User: Which surface of the target does this antibody Fv cover? The target is a spike base protein of the RCAP_Rcc01079 family, from an unclassified Thioclava, possibly just one domain.

Target sequence: MADDYHGITSLTGPALNGFAIAPDDDADLAQVTRGIYLGQGGDLRVTLAGGQTVTFSNIAAGGIHGLRIRRVWASGTTATEMVGLY

Starting binder: VH: EVQLVQSGAEVKKPGASVKVSCKASGFKSKSLDIHWVRQRPGQGLEWIGWIDDPRGAIMFDPKFQGKARITVDASISTAYLELSRLRSDDTAVYYCSRGVMGYWGQGTLVTVSS VL: AVVMTQTPLSLPVTLGQPASISCKSSQSLVDEYGVSFLNWFQQRPGQSPKRLIYLASLRSSGVPDRFSGSGSGTDFTLKISRVEAEDLGVYYCWQNFHFPHTFGQGTKLEIK

Predicted starting complex, target first:
């Protein structure tokens, strides 16, 4: 329970937990993710829940990556069709 | 302009091989995660296999194992499907598709005539 | 391999009326996040396939909102709220959770 509630609140539970991400250099996501899905793979520049900004190179499409993401940056991100899971 | 462009139609005799190309252009990412899909005349879509560059894997449906080979030339952003020991029932349109199949090539007709 | 079963295989429609296509998977397509890895494709006559729906219910960019996907686990539905002439063609479900990835047989949408 504790880790799921450190800055994340699920309003609808597991059944409604996926939202489109628009990368934005100036704004955090509305919620920190539990995972991210890519329709088209590529580089993914993010700020993680712990505050670190990193670029993951060549992230695969078609699966869920278990990343706790606070922000997805437009600069440095080449992956597209992103869905955040909460 | 984002697109996948495939090589032109081929006519082959039984026993020959064919190599179909799929060139990706306009994508922000240079990774090549390409699926190959077959459609025989009047029939549905069949998944052949996949090069998943980010995962470092090439995978096939078992019925194409040993029949199909997938390769890439990253320097020209091109994937290839090679089919060997062609038979008349290999006559089909062969499609490439990228990522979670959000982009598709125009298809390549391969005709194997006996 | 996971078998994807579509019903019906042929769906005669009247323009302007709704249409519904079923896809059933022989194994669950749900992962640990509760997400089903089920996609829908449209193939108009003489054209390459085009993705309509991914993750069971999300529309691809440029897909009209008269198309909707629903379902989870093993049972999935594609609905067209009002069929238009350009919707005629063959519809396929496809799963990308289990290897090998597999298509359904297709459902041909055609005018009555």
């Amino acid at each position: 329970m504790a880790d799921d509630y450190h800055g994340i609140t699920s309003l609808t539970g597991p059944a409604l937990n996926g939202f489109a991400i628009a990368p934005d250099d100036d704004a955090d996501l509305a919620q920190v993710t539990r995972g991210i899905y890519l329709g088209q793979g590529g580089d993914l520049r993010v700020t993680l829940a712990g505050g670190q900004t990193v670029t993951f190179s060549n992230i695969a499409a078609g699966g869920i990556h278990g990343l706790r993401i606070r922000r997805v940056w437009a600069s440095g991100t080449t992956a597209t069709e992103m869905v955040g899971l909460y | 302009e984002v697109q996948l462009v495939q090589s032109g139609a081929e006519v082959k005799k039984p026993g020959a091989s064919v190599k179909v190309s799929c060139k990706a252009s306009g994508f922000k990412s240079k990774s090549l995660d390409i699926h190959w899909v077959r459609q025989r005349p009047g029939q549905g879509l069949e998944w052949i296999g996949w090069i998943d560059d980010p995962r470092g894997a090439i995978m096939f449906d078992p019925k194409f194992q040993g029949k199909a080979r997938i390769t890439v030339d990253a320097s020209i952003s091109t994937a290839y499907l090679e089919l060997s020991r062609l038979r008349s029932d290999d006559t089909a349109v062969y499609y490439c598709s990228r990522g979670v199949m959000g982009y598709w090539g125009q298809g390549t007709l391969v005709t194997v005539s006996s | 391999a996971v078998v994807m079963t579509q019903t019906p295989l042929s769906l005669p429609v009247t323009l302007g009326q709704p249409a519904s296509i079923s896809c059933k998977s022989s194994q669950s397509l749900v992962d640990e996040y509760g997400v089903s890895f089920l996609n829908w494709f449209q193939q108009r006559p003489g054209q390459s396939p085009k993705r309509l729906i991914y993750l069971a219910s999300l529309r691809s960019s440029g897909v009209p909102d008269r198309f909707s996907g629903s379902g989870s686990g093993t049972d999935f539905t594609l609905k067209i709220s009002r069929v238009e002439a350009e919707d005629l063609g063959v519809y396929y479900c496809w799963q990308n959770f289990h290897f090998p990835h597999t298509f359904g047989q297709g459902t041909k949408l055609e005018i009555k």

Reply: It covers a strand surface and its neighboring loops. Numbering each chain sequentially, the heavy chain meets the target's loops around G39, Q40 and N58 to A61. The light chain lies over the target's largely hydrophobic Y37, I64, V83 and L85, and forms a salt bridge with E81. All structures and binding effects here come from a model, and nothing is measured.

User: What happens with heavy-chain K28→E + V100→Q + light-chain D31→M?

Reply: Predicted affinity falls sharply. In the baseline, heavy-chain V100 rests against the target's G39 and A61, with a backbone hydrogen bond to G39. A longer glutamine may crowd that spot, but the variant has no reliable placement to confirm it.

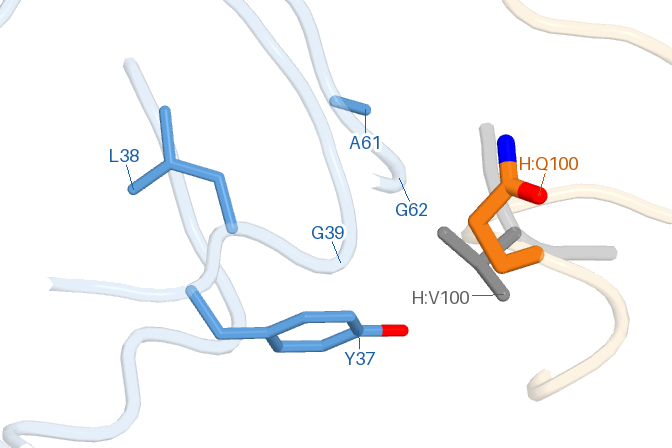
Heavy-chain V100→Q near target G39 and A61, with the old side chain gray, the new one orange and target residues blue. These views use one predicted model apiece and draw its polar contacts as dashes; a bond that most other predictions lack is treated as absent in the text.

User: And heavy-chain G99→L + light-chain Y33→S?

Reply: Predicted affinity drops steeply, and the binding geometry is uncertain. Serine cannot cover the target's I64 and L85 as the tyrosine ring does, while leucine adds bulk beside the target's G39 and Q40. Either could be responsible.

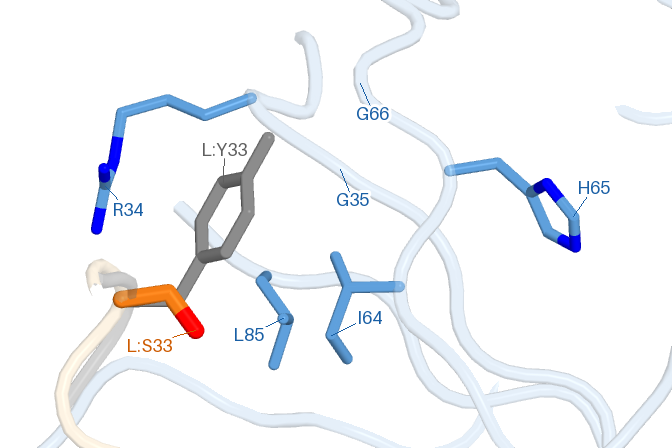
Light-chain Y33→S, overlaid on the earlier pose, near target I64 and L85.

User: What about heavy-chain G99→P + light-chain F37→Y?

Reply: The result is a large fall in predicted affinity, with no dependable pose. Light-chain F37 normally sits against the target's Y37, G63 and I64, where an added hydroxyl may fit poorly. Proline could also distort CDR-H3.

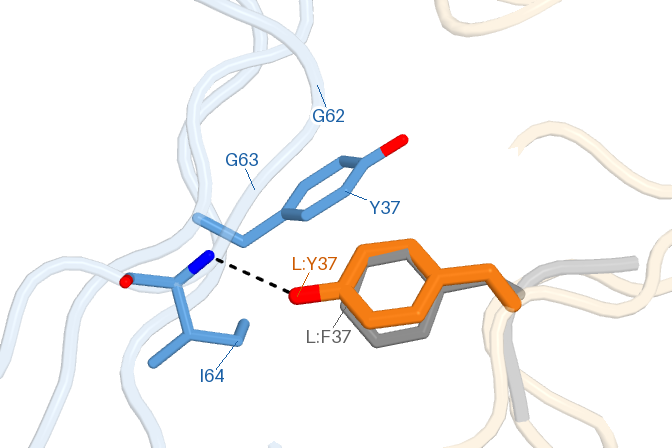
Light-chain F37→Y near target Y37, G63 and I64.

User: How does heavy-chain S31→Q + V100→T + light-chain Y33→F fare?

Reply: Predicted affinity rises, making this the baseline. Glutamine keeps serine's hydrogen bond to the target's N58 and also reaches G41 and the I59 backbone. Threonine, shaped like valine, keeps its contacts and adds a hydrogen bond to the target's G39 backbone. Phenylalanine stays on the target's I64 and trades L85 for G66. The gain belongs to the three together.

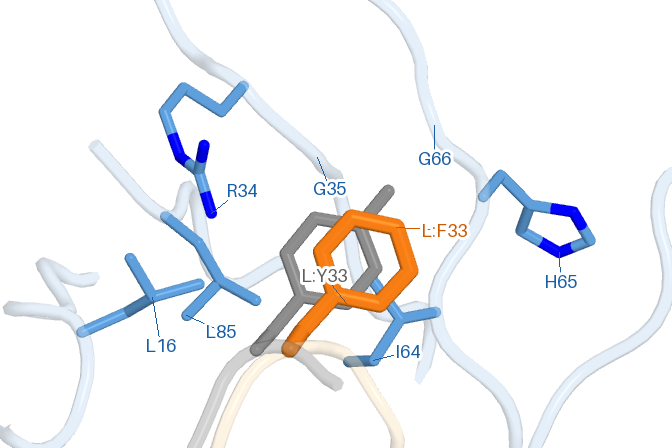
Light-chain Y33→F near target I64, G66 and L85.

User: What does heavy-chain P54→G + G102→Y do?

Reply: It raises predicted affinity, and both mutations join the baseline. The new residues' own contacts don't explain why: glycine gives up most of proline's contact with the target's N58 and A60, and tyrosine finds no lasting partner. Elsewhere, heavy-chain S29 gains contact with the target's T78 and a hydrogen bond to the G41 backbone, and heavy-chain Q31 bonds to the N58 backbone, although light-chain L55 leaves V83. The loops may be settling differently.

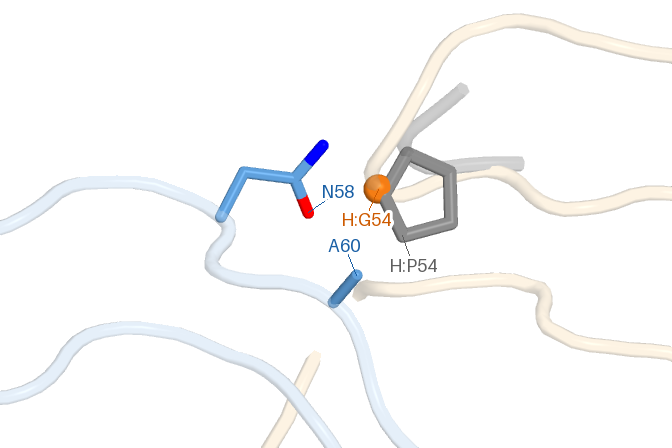
Heavy-chain P54→G near target N58 and A60.

User: And heavy-chain D53→L + G54→D?

Reply: Predicted affinity falls. The hydrogen bond from the heavy-chain D53 backbone to the target's N58 disappears, and the new residues only graze the target's A60 and, for aspartate, H65. Leucine has the same backbone groups, so a change in loop shape is a plausible cause.

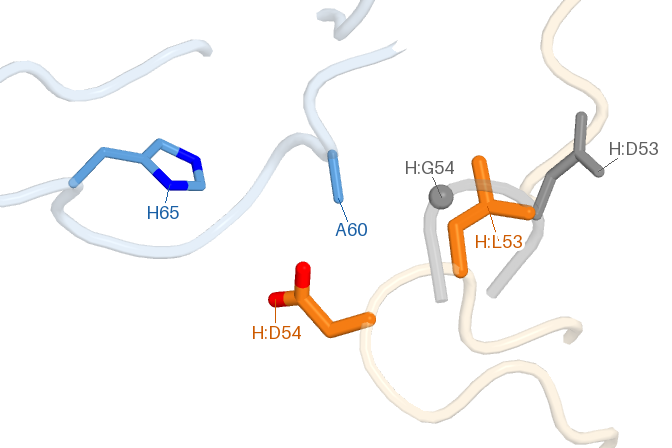
Heavy-chain D53→L + G54→D near target A60 and H65, with the old binder overlaid on the new pose.

User: What about heavy-chain G56→D + G99→S?

Reply: Down goes predicted affinity, by a wide margin. Heavy-chain G56 has no stable target contact, and G99 only brushes the target's G39, Q40 and E81. With the variant's placement unresolved, contacts offer no explanation.

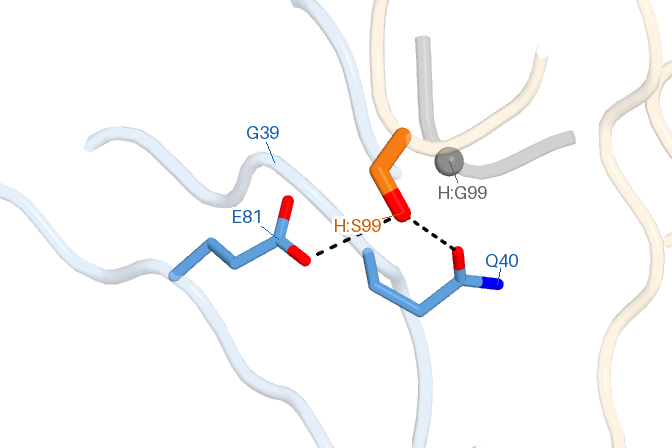
Heavy-chain G99→S near target G39, Q40 and E81.

User: How about heavy-chain K28→W + light-chain F33→I + L58→D?

Reply: Predicted affinity falls heavily, and no trustworthy pose emerges. In the baseline, light-chain F33 spans the target's R34, I64, G66 and L85, and light-chain L58 meets L11 and V83. Isoleucine probably covers less, and aspartate would put charge against hydrophobic side chains.

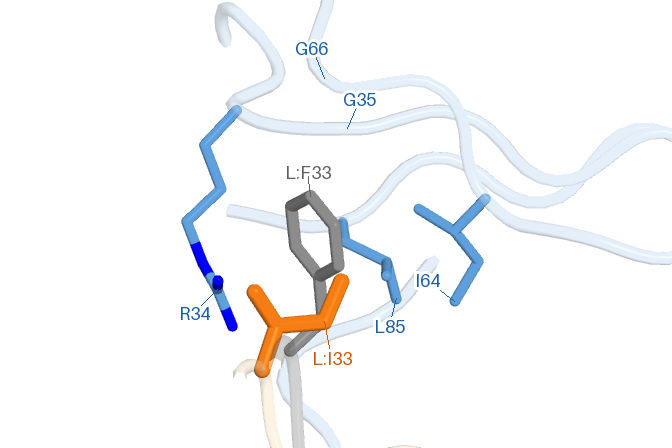
Light-chain F33→I, overlaid on the earlier pose, near target R34, I64 and L85.

User: And heavy-chain Q31→N + light-chain S60→T + H98→S?

Reply: A steep fall in predicted affinity follows. The shorter asparagine still bonds to the target's N58 but loses G41 and the bonds to the N58 and I59 backbone, suggesting that reach matters. The binder also shifts, and light-chain F33 leaves the target's R34. Neither mutated light-chain position holds a target contact, though indirect effects are possible.

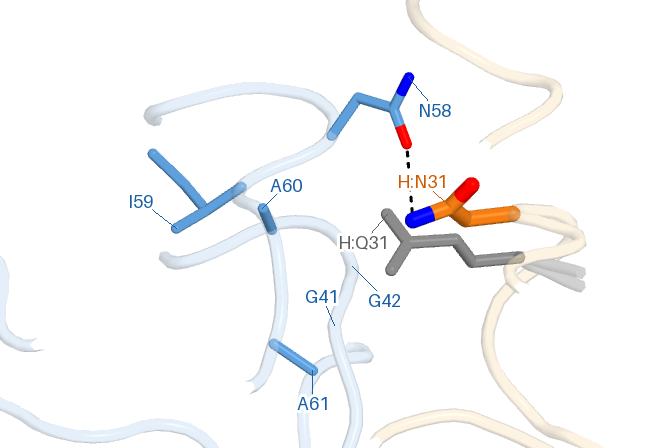
Heavy-chain Q31→N near target G41, N58 and I59.

User: What comes of heavy-chain G56→D + light-chain H98→Q?

Reply: Predicted affinity sinks far below the baseline, with no convincing pose. Neither original residue steadily touches the target. Both variants carrying heavy-chain G56→D fare badly, so CDR-H2 may need glycine's flexibility, though that mutation never appears alone.

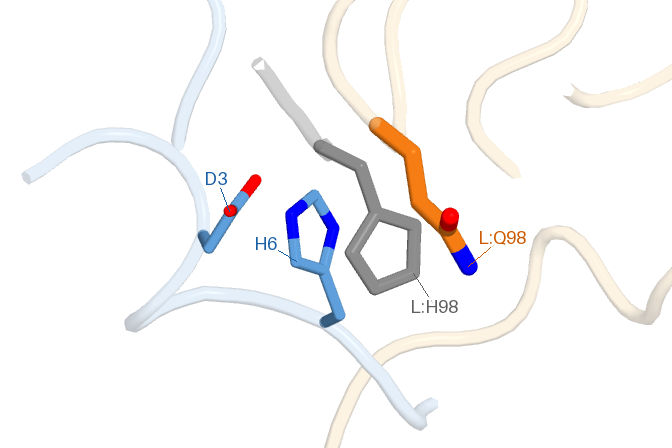
Light-chain H98→Q, shown with target D3 and H6.

User: What about heavy-chain A57→K + G99→S?

Reply: This lowers predicted affinity greatly. Serine bonds to the target's E81, and lysine, like alanine, finds no partner. The binder shifts, making some new contacts but pulling heavy-chain S29 off the target's G41 and T78, and heavy-chain Q31 off G41. Those losses may outweigh the gains.

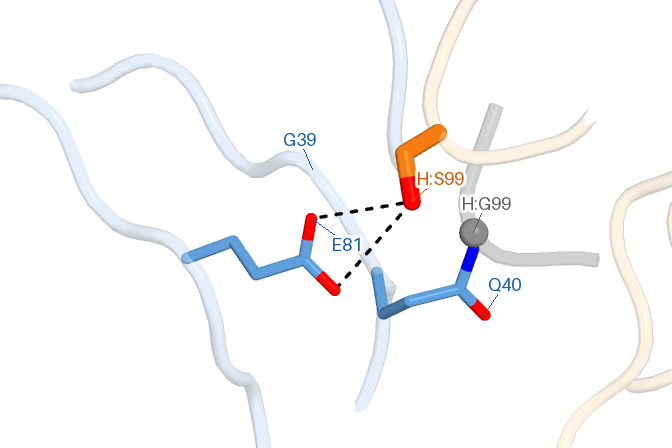
Heavy-chain G99→S beside target G39, Q40 and E81.

User: And heavy-chain D33→T + G99→S?

Reply: Predicted affinity rises, and this pair enters the baseline. Serine now rests against the target's Q40 and hydrogen-bonds to it. Threonine makes no stable contact, but removes a charge that skirted the target's G39 to G41 loop. Heavy-chain K28 also gains a bond to the target's T77 backbone, and heavy-chain S29 touches Q40. Given the earlier steps, serine's value seems to depend on the accompanying mutation.

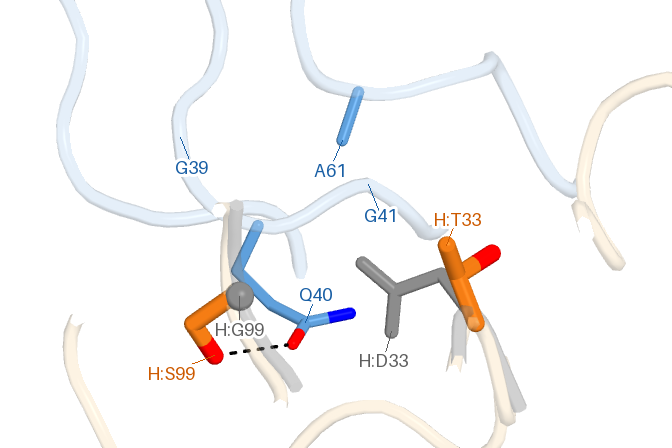
Heavy-chain D33→T + G99→S near target G39, Q40 and G41.

User: How does heavy-chain S29→K + light-chain F37→Y fare?

Reply: Predicted affinity falls a long way, leaving the pose in doubt. Heavy-chain S29 fits against the target's Q40 and T78 while bonding to the G41 backbone, an arrangement a long lysine is unlikely to reproduce. The added tyrosine hydroxyl is again a suspect.

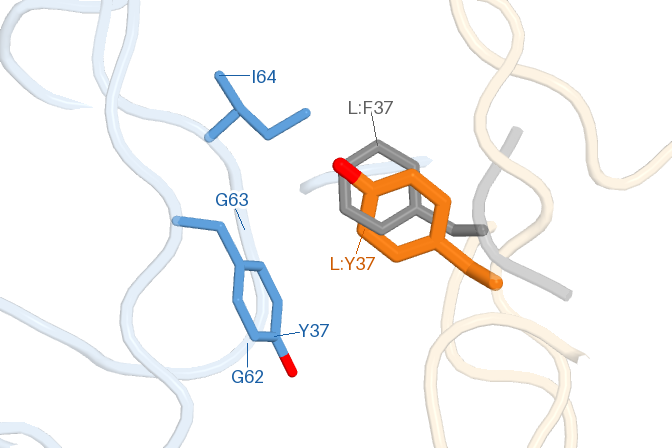
Light-chain F37→Y beside target Y37, G63 and I64.

User: What about light-chain D31→V + F37→Y + Y54→H?

Reply: The fall in predicted affinity is large. The new tyrosine bonds to the target's G62 backbone but loses phenylalanine's contacts with G63 and I64. Histidine has a much lighter hold on the target's Y37 and loses E81, while valine, like aspartate, only skims I64. Despite gains elsewhere, two heavy-chain bonds to the target's N58 vanish. The new bond apparently cannot repay these losses.

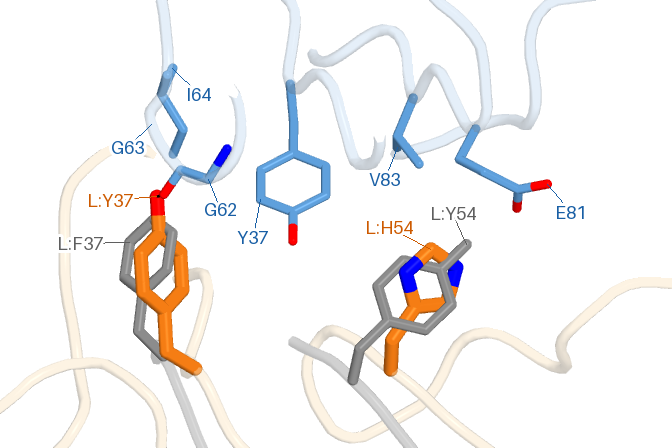
Light-chain F37→Y + Y54→H near target Y37, G62 and E81.

User: And heavy-chain K28→N + S29→W + light-chain L55→N?

Reply: Predicted affinity plunges, and the model cannot place the binder reliably. The heavy-chain mutations may disrupt the baseline's hold on the target's G41, T77 and T78, with tryptophan far bulkier than serine. Light-chain L55→N makes a nonpolar partner of the target's Y37 polar.

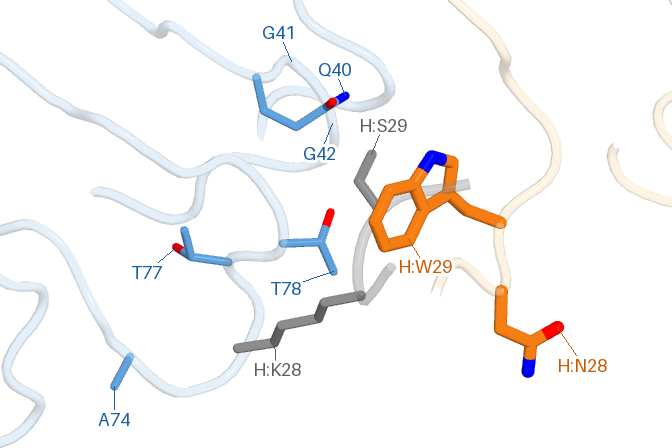
Heavy-chain K28→N + S29→W, overlaid on the earlier pose, near target G41, T77 and T78.

User: What does heavy-chain S29→Q + light-chain D31→N + G34→N do?

Reply: It sends predicted affinity sharply down, without a settled pose. The two light-chain positions have little or no target contact. All three larger replacements for heavy-chain S29 accompany big falls, suggesting limited room beside the target's G41, though none is isolated.

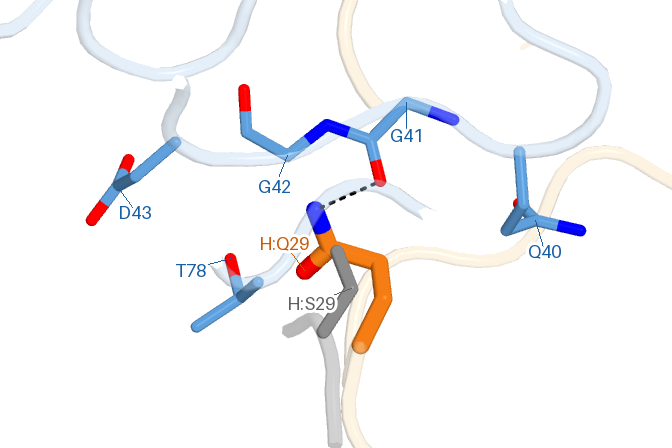
Heavy-chain S29→Q near target Q40, G41 and T78.

User: And heavy-chain G54→M + T100→I + light-chain F33→P?

Reply: Predicted affinity falls substantially, and the geometry is uncertain. Isoleucine lacks threonine's hydroxyl for bonding to the target's G39. Proline removes both the aromatic ring and the backbone NH from a residue whose backbone bonds to the target's R34. Methionine may crowd the target's N58 and A60.

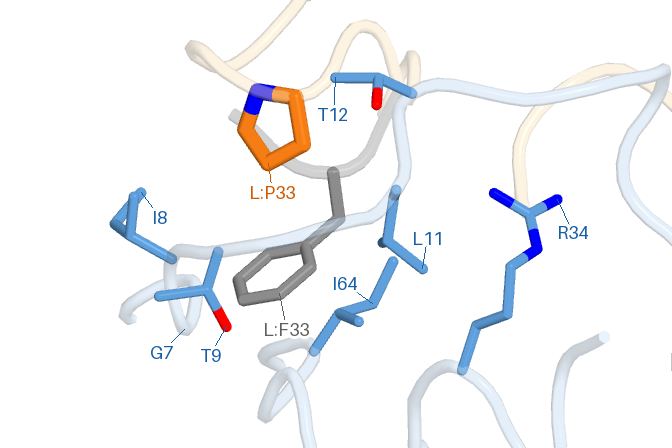
Light-chain F33→P, shown with target R34 and I64.

User: Which design is best overall?

Reply: The one carrying heavy-chain S31→Q + D33→T + P54→G + G99→S + V100→T + G102→Y + light-chain Y33→F. Its predicted affinity is far above the start, and its interface is modelled with confidence.

Final binder: VH: EVQLVQSGAEVKKPGASVKVSCKASGFKSKQLTIHWVRQRPGQGLEWIGWIDDGRGAIMFDPKFQGKARITVDASISTAYLELSRLRSDDTAVYYCSRSTMYYWGQGTLVTVSS VL: AVVMTQTPLSLPVTLGQPASISCKSSQSLVDEFGVSFLNWFQQRPGQSPKRLIYLASLRSSGVPDRFSGSGSGTDFTLKISRVEAEDLGVYYCWQNFHFPHTFGQGTKLEIK

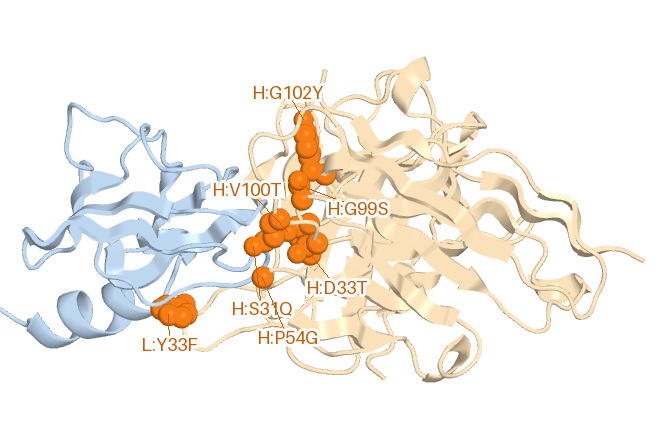
The whole final complex, with the target pale blue, the binder pale orange and side chains that differ from the start as orange spheres.

User: So what does this target want from a binder?

Reply: The predictions favor polar partners for its loops and nonpolar cover for its hydrophobic patch, although mutations always come in groups, so individual preferences are inferences.

On the heavy chain, small hydroxyl side chains suit the target's G39 to G41 loop: S29, T100 and, alongside T33, S99. Heavy-chain Q31 has the reach for the target's N58 and I59, while K28, R55 and R98 hydrogen-bond to the target's T77, A61 and Q40, respectively.

On the light chain, the predictions favor aromatic F33, F37 and Y54, with hydrophobic V35, L55 and L58, over the target's Y37, I64, V83 and L85. Light-chain R51 supplies the positive charge for the target's E81.

They argue against bulk at heavy-chain 29 and 99, aspartate at heavy-chain 56, losing the ring at light-chain 33, tyrosine at light-chain 37, and polar replacements for light-chain L55 and L58.